Substitutions in a nanobody against a GspF domain-containing protein

The target is a type II secretion system protein GspF domain-containing protein.

Target sequence: MNLPDKQQRNARFWRKFLRLTRGRVPVLRTLEVVAGEENDAAFRAVISSIKEAMEQGTSMSQALRKYPSEFSASVIELVGMAEKSGAWDEILREIVDGLSEGTFE

Starting nanobody, numbered sequentially rather than by an antibody scheme: EVQLVESGGGLVQPGGSLRLSCVGSGRTSSIIFMGWYRQAPGQEPEFLARIFRSGFIMYADSVKGRFTISRDLAKSTVYLQMDYLKPEDTAVYYCNALLGPDGAQAWGQGTQVTVSS

Backbone model:
Amino acid sequence: MNLPDKQQRNARFWRKFLRLTRGRVPVLRTLEVVAGEENDAAFRAVISSIKEAMEQGTSMSQALRKYPSEFSASVIELVGMAEKSGAWDEILREIVDGLSEGTFE
Amino acid sequence: EVQLVESGGGLVQPGGSLRLSCVGSGRTSSIIFMGWYRQAPGQEPEFLARIFRSGFIMYADSVKGRFTISRDLAKSTVYLQMDYLKPEDTAVYYCNALLGPDGAQAWGQGTQVTVSS
């Protein structure tokens, strides 16, 4: 997968995540829905692994650290801030906008 | 790389006001947010405020209502307006920025603020 296709897939993932979070869908259900909609089998497995880690008590930011080729360190830091502050809508929007602008590439 | 330079520190009486500036230079397009910390001697750094590219702002509870963060995007500059200053606000004030994609942080050299009669 080349860089623009990977960037587009990552942007789609975070946009879906933001949309479901704004709809008050719990995070584990959100990951289940997004995994079910993902056509790329390798990325679907990554999403499923994150969900499984969180079911066992791992924070989302820590689960993401296992996949640095998929999630930049700065995106992971922002997820950690959302976890600590509760400002999920605002921070997820920063992630989505930043991906569109290339800030996390 | 991004370089941050603070200015505006000084001596001020209790109840007074001070405005700090932080100018960013270099690869400023990589900045995710800019913000302010402070550190008094012998203490851990304390988060004060940060402002994201979108204009979203976060404040520490300890300064909410007294400190205001703002910015000038054209100048890659953030400001910290500090009102109703107290002796316990005495510290070195540091500007910081989170950079993408590596999650690196840039820090300024700090500016001293002293609140004393």

Every structure and change in binding described here is a computational prediction, and none has been confirmed by measurement.

Carrying isoleucine in place of Leu98 and phenylalanine in place of Pro101, both in the binder's CDR3, the modelled complex appears far less stable than the starting one. Ile98 gives up leucine's contact with target Glu77. Phe101 reaches many hydrophobic target residues, but proline's backbone hydrogen bonds with target Ser74 give way to one with Ser72, and CDR1 loses contact with target Leu78, Met81 and Phe104. The binder seems to sit differently, though neither substitution can be blamed alone. The starting design remains the parent, the best design so far.

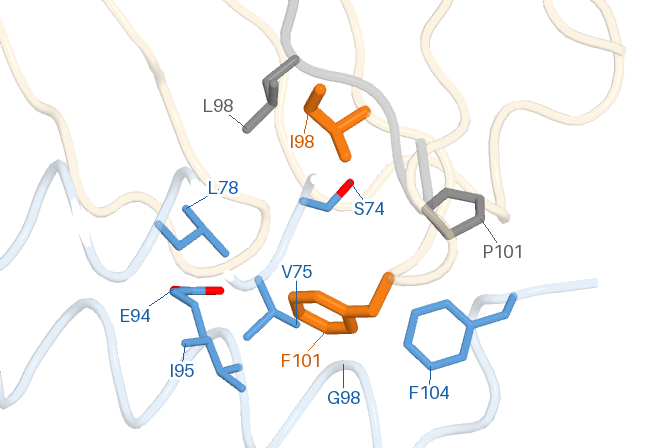
Phenylalanine in place of Pro101 and isoleucine in place of Leu98, with old side chains gray, new ones orange, and target residues including Ser74, Leu78 and Phe104 blue. Only one of the repeated predictions is pictured each time, with dashes for its possible hydrogen bonds; the text counts only contacts that most of the models share.

Summary for valine in place of Arg50, in CDR2: a predicted setback. Arginine lies against target Met81, whereas valine finds no lasting contact, probably because it is too short. New contacts from binder Phe52 to target Met81 and from binder Leu98 to target Leu78 do not make up the difference.

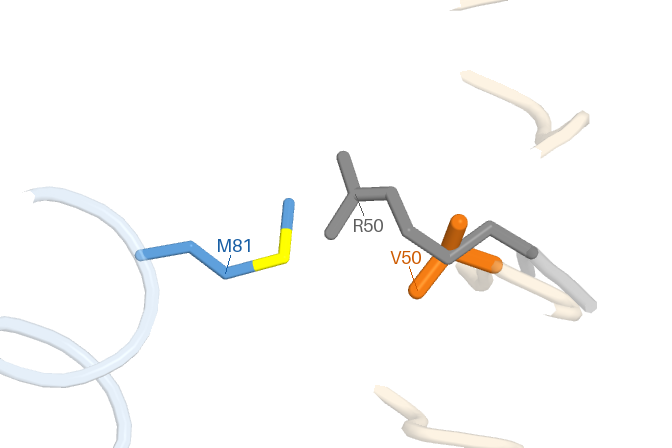
Valine in place of Arg50, with target Met81.

The mutant with alanine in place of Gly100, in CDR3, is predicted to bind more strongly than the parent. Glycine only grazes target Ser74 and Thr103, while alanine rests against Thr103 and Phe104. The added methyl group plausibly fills a small gap and may also stiffen the loop. This mutant becomes the parent.

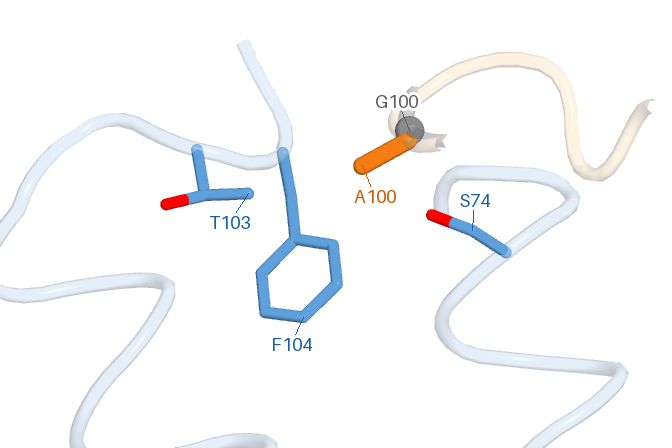
Alanine in place of Gly100, with target Ser74, Thr103 and Phe104.

With lysine in place of Phe56 in CDR2 and methionine in place of Asp102 in CDR3, the binder is expected to show a large loss in affinity. In the parent, Phe56 covers target Ala87 and Glu90, and Asp102 only brushes target Ala73 and Ser74. The mutant cannot be placed reliably on the target. Losing the aromatic ring is a plausible cause, but the two effects are not separated.

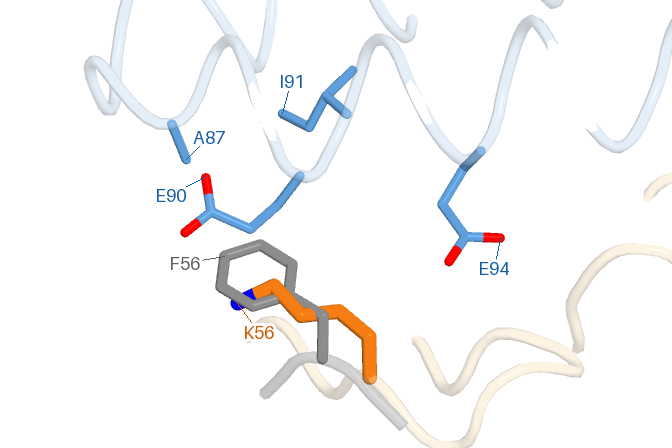
Lysine in place of Phe56, with target Ala87, Glu90, Ile91 and Glu94.

For the mutant with tyrosine in place of Phe52, in CDR2, the computed affinity declines steeply. Phenylalanine sits against target Leu78 and Glu94, and with tyrosine no dependable binding arrangement emerges. The only addition is a hydroxyl group, which suggests that this site lacks either the room or a hydrogen-bond partner for it.

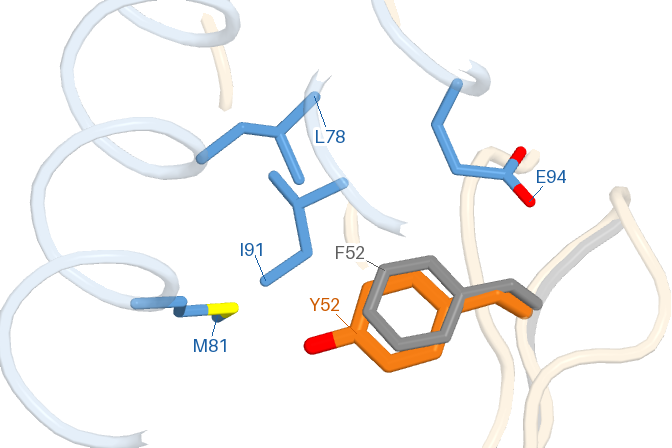
Tyrosine in place of Phe52, overlaid on the parent's pose, with target Leu78, Met81, Ile91 and Glu94.

Carrying tryptophan in place of Phe33 in CDR1 and arginine in place of Phe52, the modelled complex appears far less stable than the parent. Phe33 touches target Met81 and Phe52 meets target Leu78 and Glu94, but the mutant's position is too uncertain to assign new contacts. Extra bulk at 33, a charge against hydrophobic surface at 52, or both could be responsible.

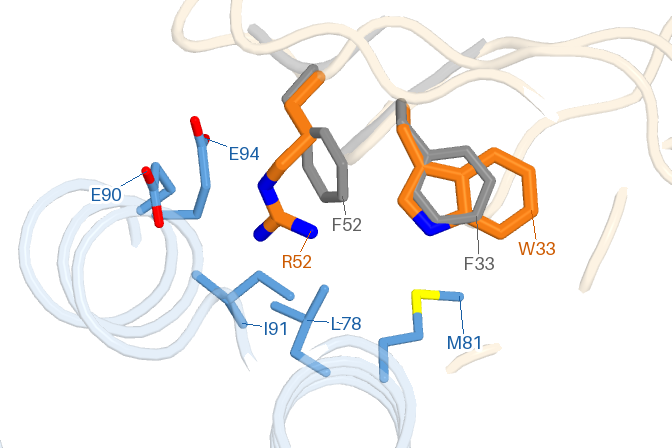
Arginine in place of Phe52 and tryptophan in place of Phe33, overlaid on the parent's pose, with target residues including Leu78, Met81 and Glu94.

Summary for tyrosine in place of Phe56: a neutral change in predicted binding. The ring still lies against target Glu90, although the contact with target Ala87 drops out. Unlike position 52, this site accepts a hydroxyl, perhaps because it can point toward solvent. The parent keeps Phe56.

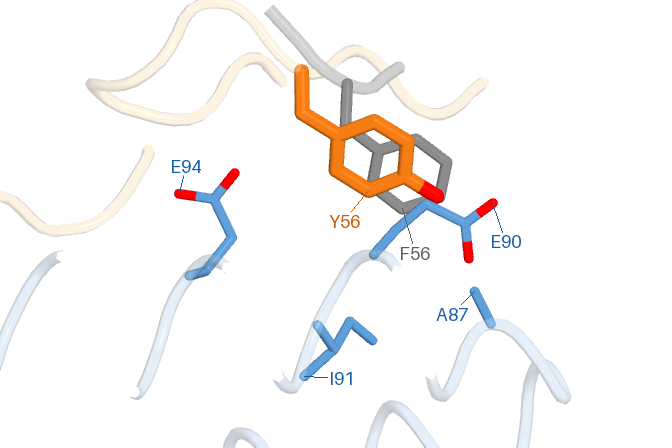
Tyrosine in place of Phe56, with target Ala87, Glu90, Ile91 and Glu94.

The mutant with aspartate in place of Phe56 is predicted to bind much less strongly, and it yields no trustworthy model of the complex. Aspartate removes the ring that covers target Ala87 and Glu90 and would bring a negative charge toward that glutamate. Lost packing and repulsion may both contribute.

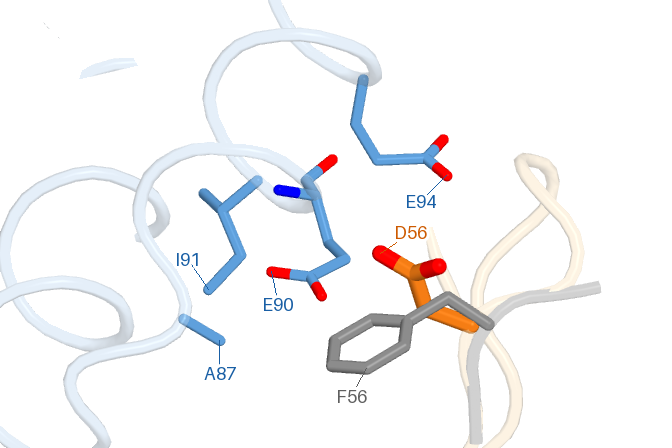
Aspartate in place of Phe56, overlaid on the parent's pose, with target Ala87, Glu90, Ile91 and Glu94.

With lysine in place of Ser54, in CDR2, the binder is expected to roughly match the parent in affinity. Serine hydrogen-bonds to target Glu94. Lysine bonds to that residue through its backbone, lies along target Glu94 and Asp97, and forms a salt bridge with target Glu101, while binder Phe56 picks up target Ile91. The cost of ordering and desolvating a long charged side chain may cancel these gains. Ser54 stays.

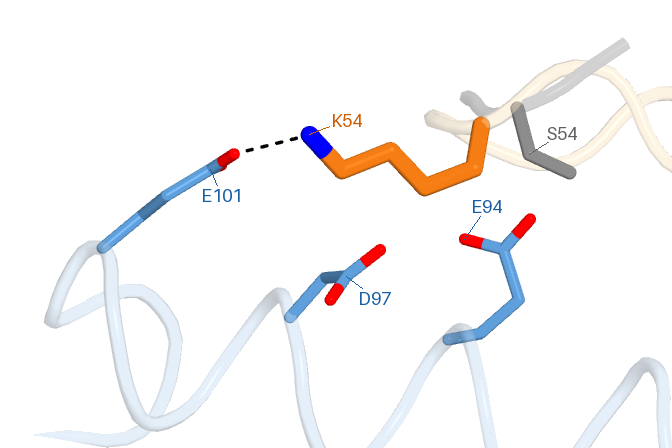
Lysine in place of Ser54, with target Glu94, Asp97 and Glu101.

For the mutant with asparagine in place of Arg53, in CDR2, the predicted affinity declines sharply. Arginine forms a salt bridge with target Glu101, and the shorter, neutral asparagine holds on to nothing. The backbone hydrogen bond between binder Pro101 and target Ala73 also disappears, so the charge pair may help position the binder beyond CDR2.

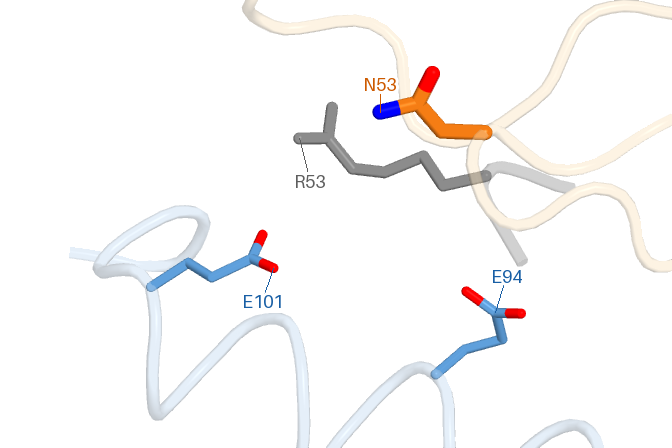
Asparagine in place of Arg53, with target Glu94 and Glu101.

Carrying valine in place of Phe52 and tyrosine in place of Asp102, the modelled complex appears far less stable than the parent and has no well-defined arrangement. Valine probably cannot span target Leu78 and Glu94 as the ring does. Tyrosine might also crowd target Ala73 and Ser74, which aspartate hardly touches, so the cause remains open.

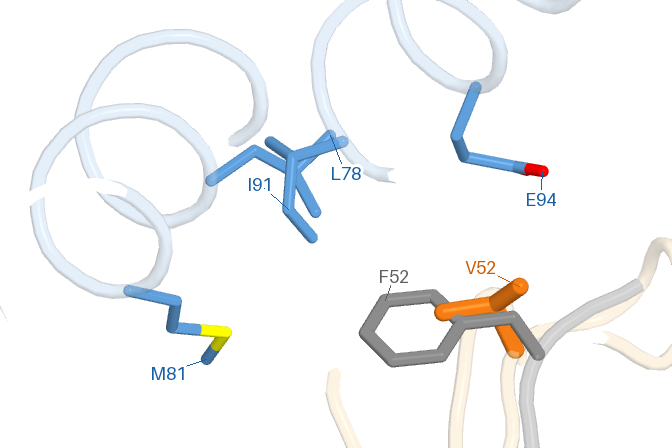
Valine in place of Phe52, with target Leu78, Met81, Ile91 and Glu94.

Summary for alanine in place of Gly103 and glutamate in place of Gln105, both in CDR3: a predicted improvement. Alanine settles against target Ala73 and Ser74, which glycine only skims, and binder Leu98 gains contact with target Glu77. Binder position 105 makes no persistent contact before or after. The contacts point toward the new methyl group, but neither substitution is tested alone. Both join Ala100 in the new parent.

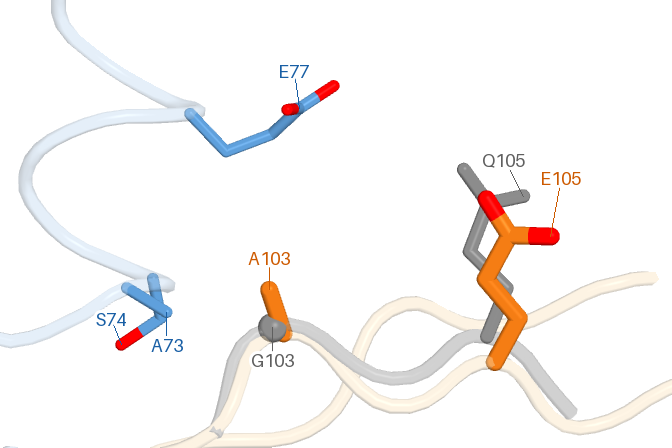
Alanine in place of Gly103 and glutamate in place of Gln105, with target Ala73, Ser74 and Glu77.

The mutant with tyrosine in place of Phe52, now made on this parent, is predicted to bind much less strongly. The ring leaves target Glu94 and lands on target Gly36. Binder Arg53 loses its salt bridge with target Glu101, and binder Pro101 its backbone bond with target Ala73. The binder appears displaced, again suggesting that the original site cannot accommodate the hydroxyl.

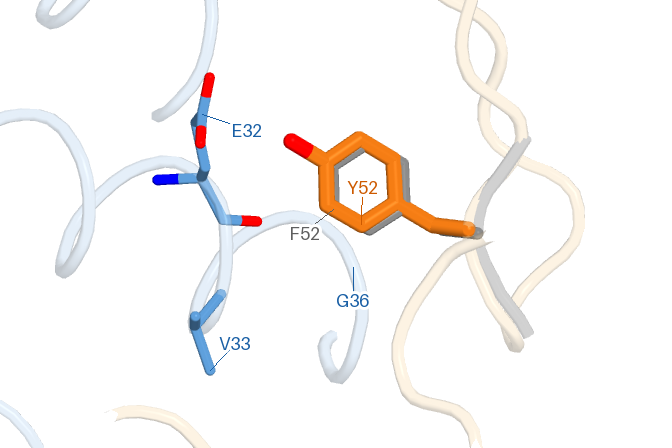
Tyrosine in place of Phe52, with the parent overlaid on the mutant's pose and target Glu32, Val33 and Gly36 drawn.

With alanine in place of Ile32 in CDR1 and tyrosine in place of Phe56, the binder is expected to show a large loss in affinity. In the parent, Ile32 nestles against target Leu78 and Phe104, and Phe56 against target Ala87 and Glu90. The mutant has no reliable placement. Since Tyr56 alone is neutral in an earlier parent, the smaller hydrophobic side chain at 32 is the likelier cause.

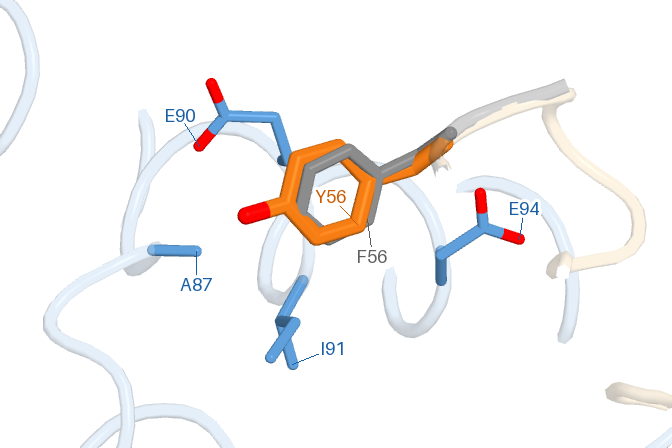
Tyrosine in place of Phe56, overlaid on the parent's pose, with target Ala87, Glu90, Ile91 and Glu94.

For the mutant with valine in place of Phe33, the computed affinity improves. Valine gives up the ring's contact with target Met81 and only just reaches target Leu78. Binder Phe52, however, now engages target Leu78, Met81 and Ile91. A smaller neighbor seems to let that ring seat more fully on the hydrophobic patch. Val33 is carried into the parent.

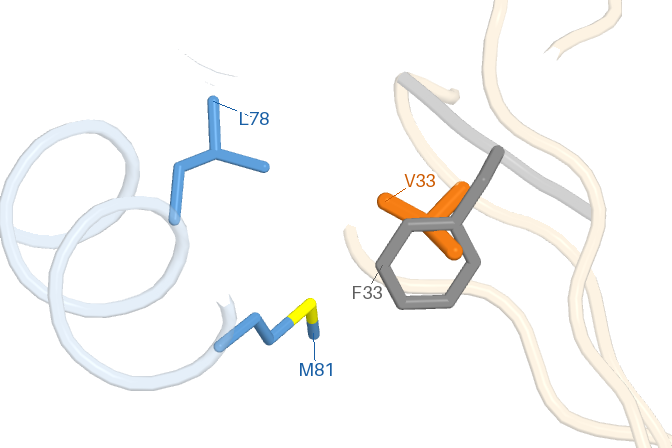
Valine in place of Phe33, with target Leu78 and Met81.

Carrying aspartate in place of Ser54, the modelled complex appears far less stable than the parent, and its geometry is uncertain. Serine hydrogen-bonds to target Glu94 through both backbone and side chain. Aspartate would face that carboxylate with another, and since the larger lysine is tolerated here, repulsion is a better explanation than size.

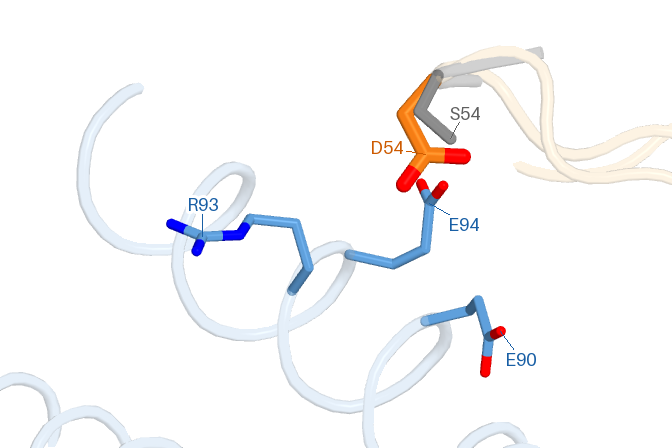
Aspartate in place of Ser54, overlaid on the parent's pose, with target Glu90, Arg93 and Glu94.

Summary for lysine in place of Ile32 and leucine in place of Phe56: a large predicted setback, with no credible bound arrangement. Lysine would put a charge where isoleucine meets the nonpolar target Leu78 and Phe104, and leucine lacks the flat ring that covers target Ala87 and Glu90. Either could account for the loss.

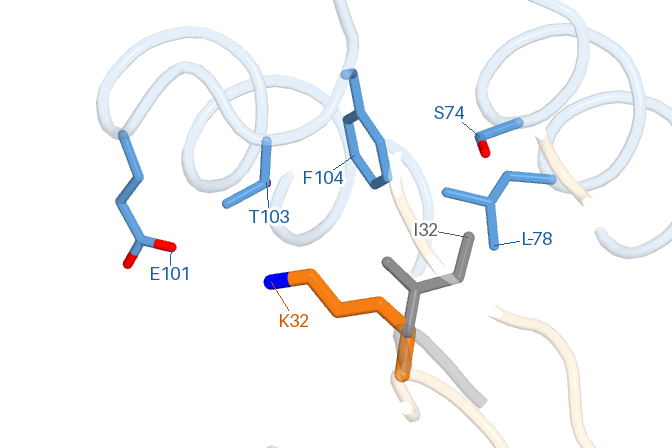
Lysine in place of Ile32, with target residues including Leu78, Thr103 and Phe104.

The mutant with glutamine in place of Met58, in CDR2, is predicted to bind about as strongly as the parent. Methionine leans on target Ser85 and Ile91, whereas glutamine hydrogen-bonds to Ser85. The polar bond appears to be an even trade for the packing, and Met58 is retained.

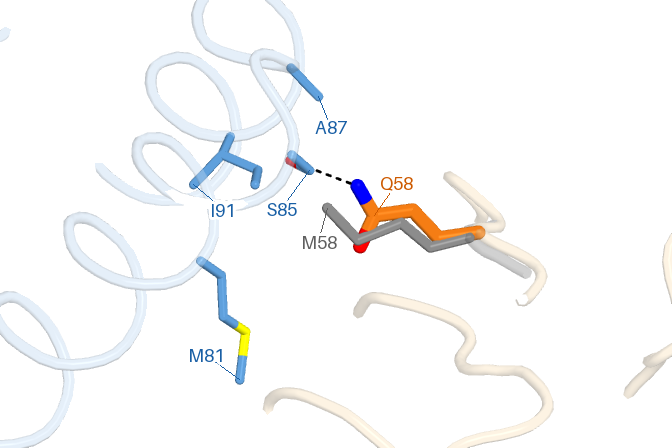
Glutamine in place of Met58, with target Met81, Ser85, Ala87 and Ile91.

The best design overall has valine in place of Phe33, alanine in place of both Gly100 and Gly103, and glutamate in place of Gln105. It is predicted to bind far better than the starting nanobody, and its interface is modelled with confidence.

Final sequence: EVQLVESGGGLVQPGGSLRLSCVGSGRTSSIIVMGWYRQAPGQEPEFLARIFRSGFIMYADSVKGRFTISRDLAKSTVYLQMDYLKPEDTAVYYCNALLAPDAAEAWGQGTQVTVSS

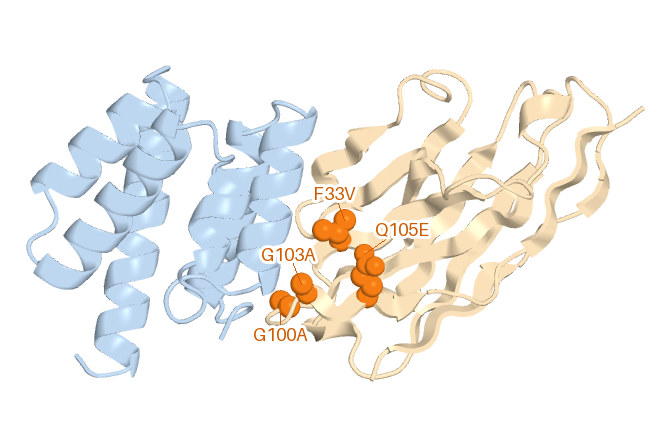
The whole final complex, with the target pale blue, the binder pale orange, and side chains that differ from the start as orange spheres.

The predictions favor a binder that covers the target's helical patch of Leu78, Met81 and Ile91 with closely fitting hydrophobic groups. Phenylalanine at binder position 52 is central, and it appears to do better beside valine at 33 than beside another ring. The models also favor keeping isoleucine at 32, against target Leu78 and Phe104, the long arginine at 50, and an aromatic ring at 56. Position 58 accepts methionine or glutamine.

Facing the target's acidic Glu90, Glu94 and Glu101, the predictions favor serine or lysine at binder position 54 and arginine at 53, although the Arg53 salt bridge is not among the final model's main contacts. In CDR3 they favor Pro101, whose backbone bonds to target Ala73 and Ser74, with alanine for close packing at 100 and 103, the latter tested only alongside binder Glu105.

The single substitutions to avoid, as modelled, are tyrosine at 52, aspartate at 54 or 56, valine at 50 and asparagine at 53. Replacing binder Ile32 or Pro101 also looks risky, though that evidence comes only from paired substitutions. Extra contacts alone do not ensure better predicted binding, and the gains here come from small side chains that leave the rest of the interface well seated.